# Fitting a minibinder to a DUF3006 domain-containing protein

A binder for this site on a DUF3006 domain-containing protein from Planococcaceae faces a mixed surface. A target helix places oily side chains among charged ones, and nearby strands add aromatic rings and further charges. The problem is to cover the nonpolar groups without cutting charges off from water or a partner.

Target sequence: MYAAYFERLTDNNQALLLVEELQKQFHVDTSALPVGSKVGMWFSVGVEDDQLVSILLDEDKTQTMKQEIDDRMQRLQSKKTSRFKRN

Starting minibinder, 93 residues: PLSVYEKLKEKSPLLRYQHLLIVFERFFDLLEEEGLDDIFEKYEDDFFEIIEKAYNNEFNEDSEKLLDKVAEDEIVYEKFFEAFEEAKEEFLQ

Structure prediction before any mutation:
């Protein structure tokens, strides 16, 4: 099973899923995604013969990665001089 | 000619917008380590506009143009790509 990231919807209403471990991207119909799937969520995917054979929402990784990104944004903002000077 | 973002995508085809936050964090660390506070202060507002667009999943053509604008500064260009190469180690989690 591999981690997959829902990067964006394409013009044909397909989900672009990125699997960095495989250095591959997959286009899947949004109907193939679990109910409640949104851009920015993480999935656990099975891959056979260069095709996705299972797609499961990974709620724990979605939340973990969201927290990591939020923490990073907070660290970045702490370096902004004008924001911290309250003007 | 390729934009800065397109050059990054050539080097890392699965680059995500959130990866730019990793790059900028390393980039700011490099600027601090090398005493390049003048560069940070000169472009700070532009850097954070790009960062906010990437964070909010709103990175677009205007964001790419703004990144190209700041990278016309040779020091920004050099240090940003240096930061990118170092940040790539964090892309795979």
């Amino acid at each position: 099973m591999y981690a997959a990231y829902f990067e964006r919807l394409t013009d044909n209403n397909q989900a672009l899923l990125l699997v960095e471990e495989l250095q591959k991207q997959f286009h899947v119909d949004t109907s193939a995604l679990p109910v409640g799937s949104k851009v920015g969520m993480w999935f656990s995917v099975g891959v056979e013969d260069d095709q996705l054979v299972s797609i499961l929402l990974d709620e724990d990784k979605t939340q973990t990665m969201k927290q990591e990104i939020d923490d990073r944004m907070q660290r970045l903002q702490s370096k902004k001089t004008s924001r911290f000077k309250r003007n | 000619p390729l934009s800065v973002y397109e050059k990054l995508k050539e080097k890392s085809p699965l680059l995500r917008y959130q990866h730019l936050l990793i790059v900028f964090e390393r980039f700011f660390d490099l600027l601090e380590e090398e005493g390049l506070d003048d560069i940070f202060e000169k472009y700070e507002d532009d850097f954070f506009e790009i960062i906010e667009k990437a964070y909010n999943n709103e990175f677009n053509e205007d964001s790419e143009k703004l990144l190209d604008k700041v990278a016309e500064d040779e020091i920004v260009y050099e240090k940003f790509f240096e930061a990118f190469e170092e940040a790539k180690e964090e892309f795979l989690q």

All structures and binding outcomes here come from a computer model's assessment of the interface, not from measurement. Each mutant is compared with the parent sequence, meaning the best design up to that point.

## A binder loop and the helical face

What does L14V do in the loop before binder helix 2?

Result: Predicted binding is essentially unchanged. Binder L14 rests against target Q23 and K24, and valine keeps both while adding target E20. Binder E25 also picks up target L76. The shorter side chain seems adequate but offers no advantage, so the parent sequence stays.

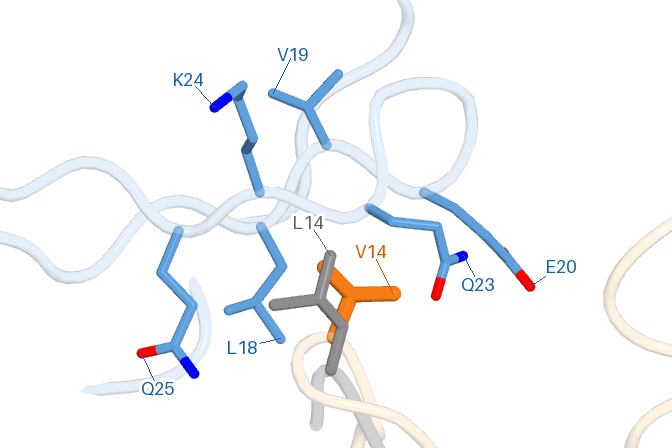
L14V, with the old side chain gray, the new one orange and target residues, including E20, Q23 and K24, blue. Each close-up shows one of several predicted models, with close polar atoms joined by dashes; some don't hold up in repeat predictions, and the text doesn't count them.

How does E52W, in helix 3, fare?

Result: The mutant is expected to bind about as well as the parent sequence and is set aside. Glutamate only grazes target M73 and K80, whereas tryptophan lies against M73. Aromatic rings pair well with methionine, but this contact apparently adds little.

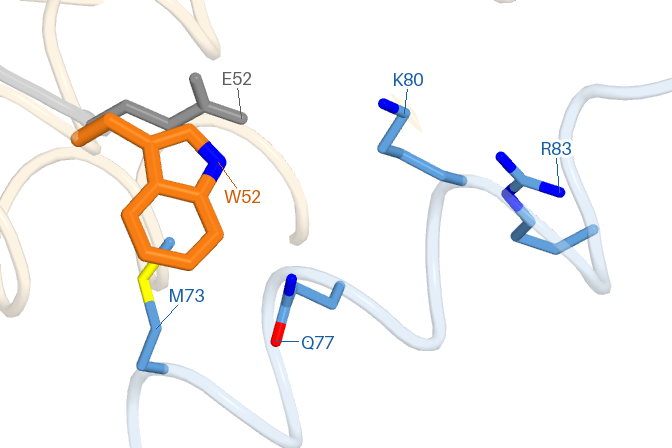
E52W beside target M73, Q77 and K80.

What follows from I22Y, in helix 2?

Result: No real change in affinity is expected, and isoleucine stays. It touches target R72, while tyrosine reaches both R72 and I69. There appears to be room for a ring here, though no reward for one.

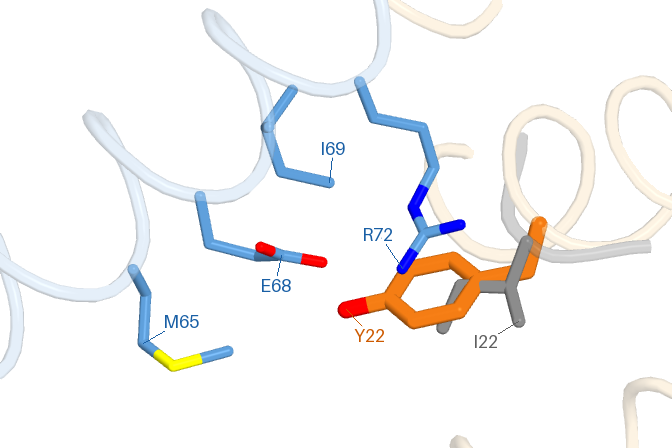
I22Y with target I69 and R72.

What happens with F40D, in helix 3?

Result: Binding is predicted to hold steady, and the edit is dropped. Phenylalanine's contact with target K79 gives way to a salt bridge between aspartate and target R83, which also pairs with binder E44. The new charge pairs may offset the lost packing.

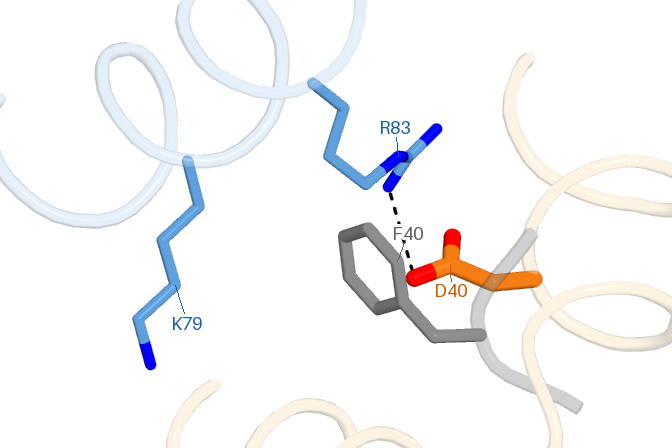
F40D near target K79 and R83.

Does E52Q, which removes a charge from helix 3, alter binding?

Result: Expected affinity stays about level, so glutamate remains. It brushes target M73 and K80, and glutamine makes equally faint contact with M73 and Q77. Neither is much engaged, which may explain the indifference.

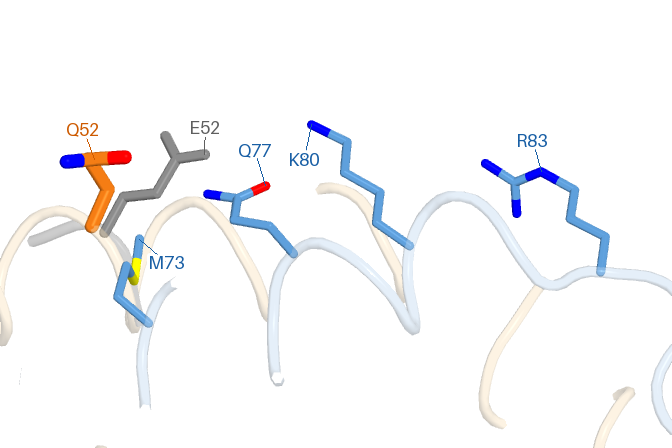
E52Q among target M73, Q77 and K80.

What is the effect of E44D+E90A, in helices 3 and 5?

Result: The pair is predicted to leave binding much as it was and is not kept. Binder position 44 shifts from target K80 to F84, and alanine gives up the salt bridge from binder E90 to target R72. Meanwhile binder D37 and D45 form salt bridges with target R83 and K80, respectively, and binder F40 meets R83. Gains and losses may cancel.

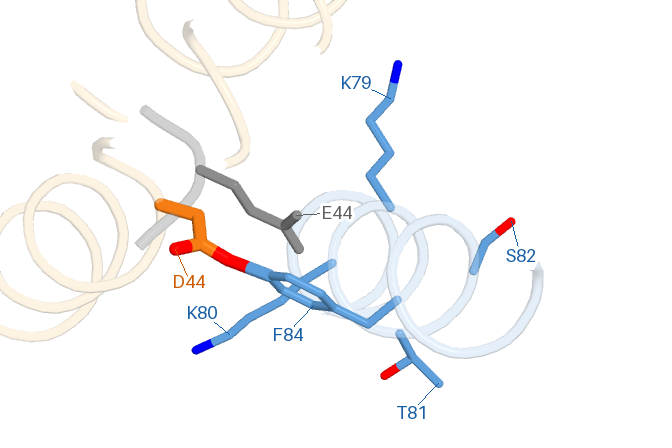
E44D with target K80, T81 and F84.

## Along the middle of the target helix

How does Y55F, in binder helix 3, compare?

Result: This mutant is expected to be neither a stronger nor a weaker binder, and tyrosine stays. Both rings cover target I69, D70 and M73, but phenylalanine cannot make tyrosine's hydrogen bond to D70. That bond therefore looks dispensable.

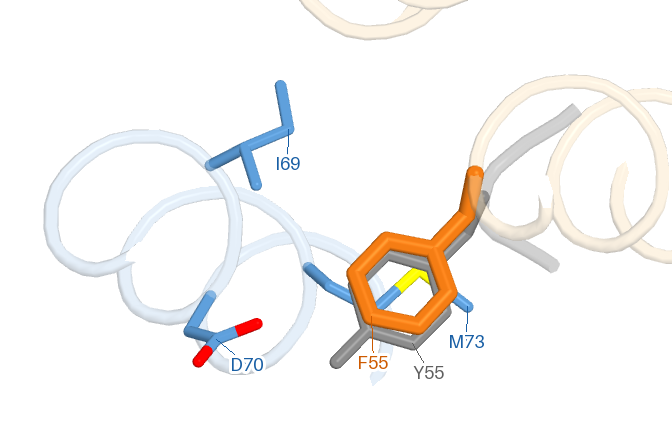
Y55F against target I69, D70 and M73.

What about I22L, in helix 2?

Result: Predicted affinity is about the same, leaving the parent sequence in place. Leucine leans on target R72 just as isoleucine does. The two are equal in size and similarly nonpolar, and their branching seems unimportant here.

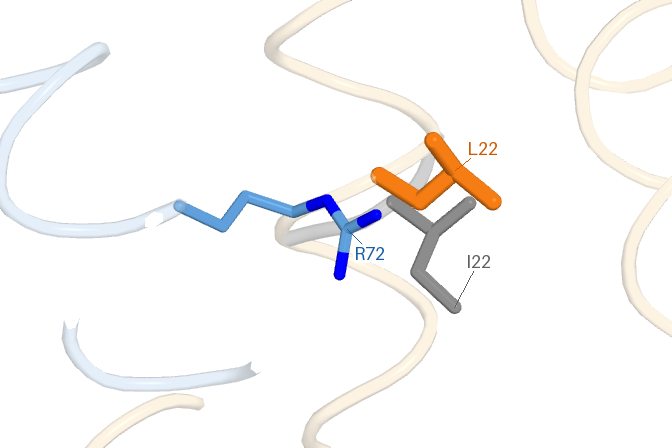
I22L next to target R72.

How does binding respond to F48S, in helix 3?

Result: The edit is predicted to weaken binding and is discarded. Phenylalanine lies against target L76 and K80, whereas serine offers only a hydrogen bond to K80. Binder L21 also loses touch with target M73. A small polar group probably cannot replace a ring that shields leucine and the hydrocarbon stem of lysine from water.

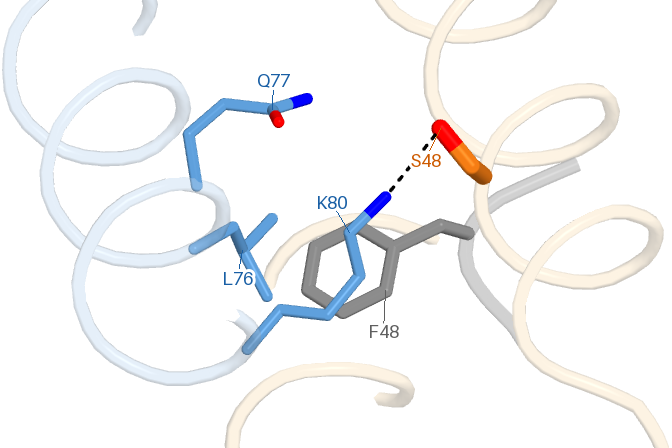
F48S with target L76, Q77 and K80.

What does I22R+I51Y do across helices 2 and 3?

Result: Together the edits are expected to reduce affinity, so neither is kept. Binder R22 still touches target R72 and gains a salt bridge to target E68, but it brings two positive charges close together. Binder Y51 keeps isoleucine's contacts with target M73 and L76. Elsewhere, binder R16 pairs with target E20 and binder E52 meets M73. Repulsion at 22 or a bulkier, more polar group at 51 could outweigh these additions, but this mutant cannot separate the two.

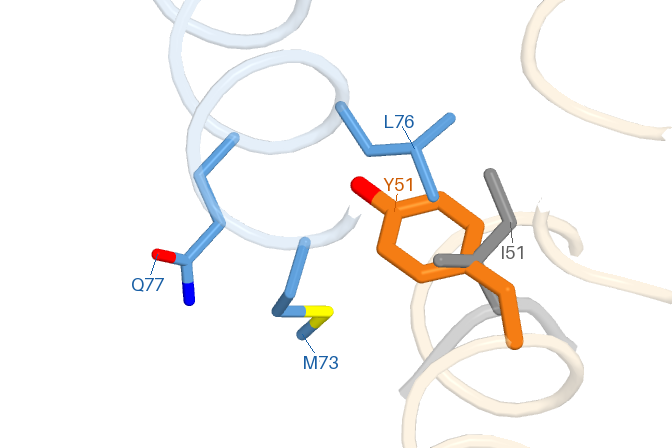
I51Y facing target M73, L76 and Q77.

What comes of Y55K+E85P, in helices 3 and 5?

Result: The mutant is expected to be a far weaker binder and is rejected. In the parent sequence, Y55 covers target I69, D70 and M73, while binder E85 has no lasting target contact. The mutant cannot be placed reliably on the target, so its contacts are unknown. Lysine may suit the largely oily patch poorly, and proline may disrupt helix 5, but neither can be blamed individually.

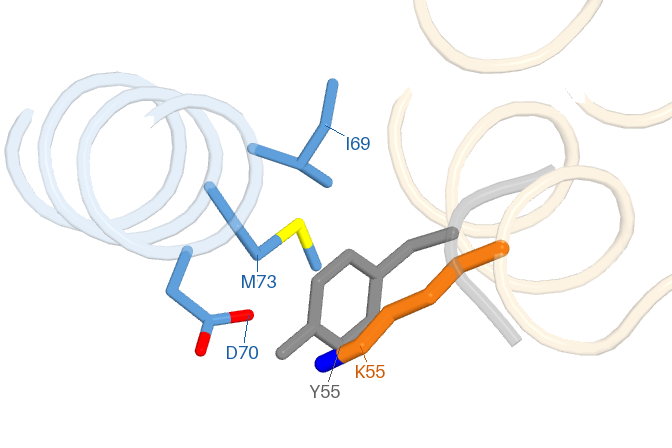
Y55K laid onto the parent sequence's pose, with target I69, D70 and M73.

## Binder loops facing the target strands

How does R16T, just before helix 2, affect binding?

Result: It is expected to enhance affinity and enters the parent sequence. Arginine spans target Y5, L18 and W42, while threonine touches only Y5. Binder Q18 gains contact with Y5 and binder E25 with target R72, although binder L21 loses target M73. Neighbouring residues may settle differently, but the contacts do not clearly explain the gain.

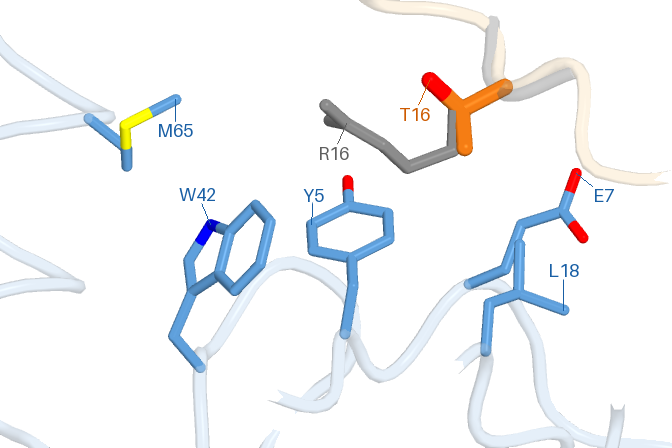
R16T near target Y5, L18 and W42.

What happens with N57F, in the loop after helix 3?

Result: This edit is predicted to strengthen binding and is carried forward with R16T. Asparagine hardly reaches target Y5 and V39, whereas phenylalanine settles onto V39 and G40. Valine is nonpolar and glycine leaves its backbone accessible, so the pair plausibly offers a good seat for a flat ring.

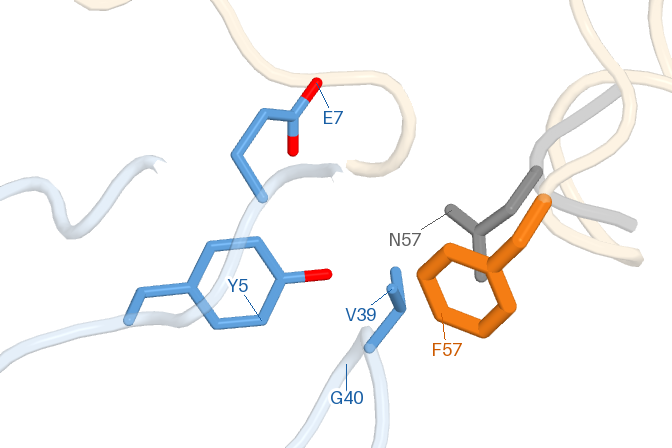
N57F with target Y5, V39 and G40.

## Charged flanks and the strand surface

What does E25V do in helix 2?

Result: Little change in affinity is expected, and glutamate is retained. It forms salt bridges with target R72 and R75 and touches L76. Valine makes nonpolar contact with all three, and binder F24 also reaches L76. Packing against the arginine stems may compensate for the lost charge pairs.

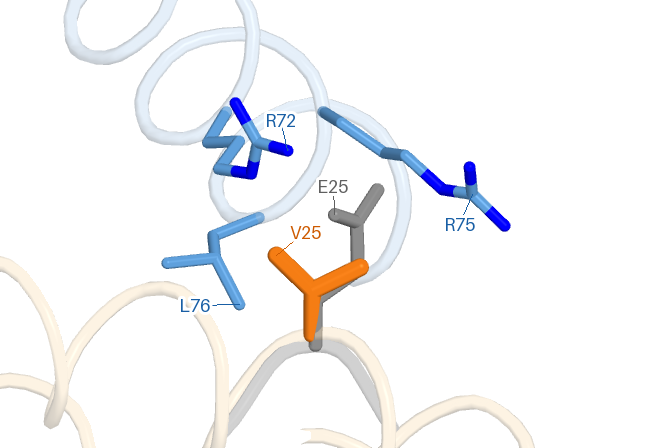
E25V beside target R72, R75 and L76.

How does I22E+E44K, in helices 2 and 3, fare?

Result: Predicted binding is comparable, so the parent sequence stands. Binder position 22 still touches target R72, without forming a salt bridge. Binder E44, which in this parent sequence touches target K80 and hydrogen-bonds to T81, becomes a lysine that touches K80 and bonds to its backbone. Binder L31 gains target F84, while binder E90 loses its bridge to R72. These flanks seem able to trade partners at little cost.

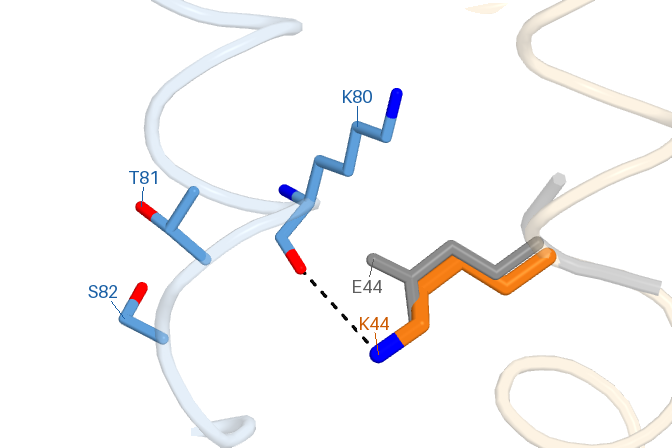
E44K with target K80, T81 and S82.

What is the effect of T16R+Y17R, where the loop enters helix 2?

Result: The mutant is expected to be a stronger binder and becomes the parent sequence. Binder T16 touches target Y5 and E7, while the restored arginine lies against Y5 and W42. Binder Y17 only skims E7, but R17 forms a salt bridge with it, plus hydrogen bonds involving the backbone of each residue. Binder L21 also regains target M73. Anchoring E7 is a plausible explanation, though Y17R is never tested alone and the gain belongs to the pair.

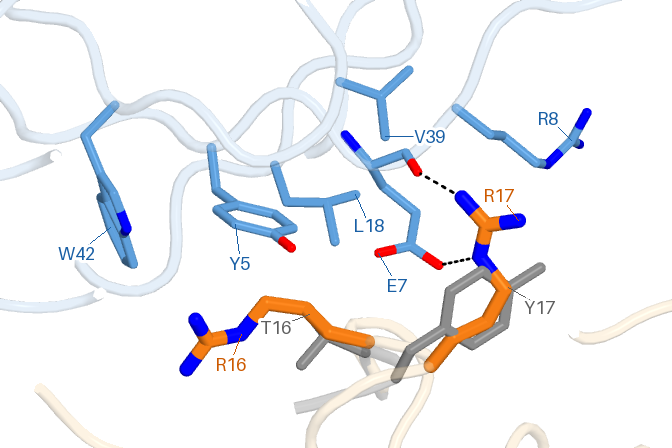
T16R+Y17R with target Y5, E7 and W42.

## The whole interface

The best design overall is this last mutant, which is expected to be a far stronger binder than the start. Because position 16 returns to arginine, its net edits are Y17R+N57F.

Final sequence: PLSVYEKLKEKSPLLRRQHLLIVFERFFDLLEEEGLDDIFEKYEDDFFEIIEKAYNFEFNEDSEKLLDKVAEDEIVYEKFFEAFEEAKEEFLQ

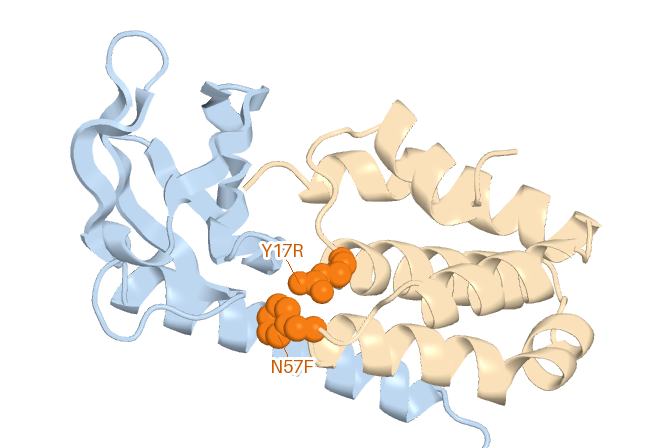
The final complex, with the target pale blue, the binder pale orange and side chains that differ from the start as orange spheres.

The predictions favor a nonpolar core, with binder L21, F28, F48, I51 and Y55 covering target I69, M73 and L76. Position 48 appears to need hydrophobic bulk, and position 55 accepts either tyrosine or phenylalanine. The roles of L21 and F28 rest on modelled contacts alone. Toward the strands, the favored design has an aromatic ring at binder 57 over target V39 and G40, and arginines at binder 16 and 17, the first against target Y5 and W42 and the second paired with target E7. With tyrosine at 17, threonine is preferred at 16.

Around the core, binder E25, D29, E52 and E90 meet the target's arginines and lysines, but the tested edits to such flanking acids leave predicted affinity about level. The predictions argue against a small polar residue at 48, against I22R+I51Y and, most strongly, against Y55K+E85P.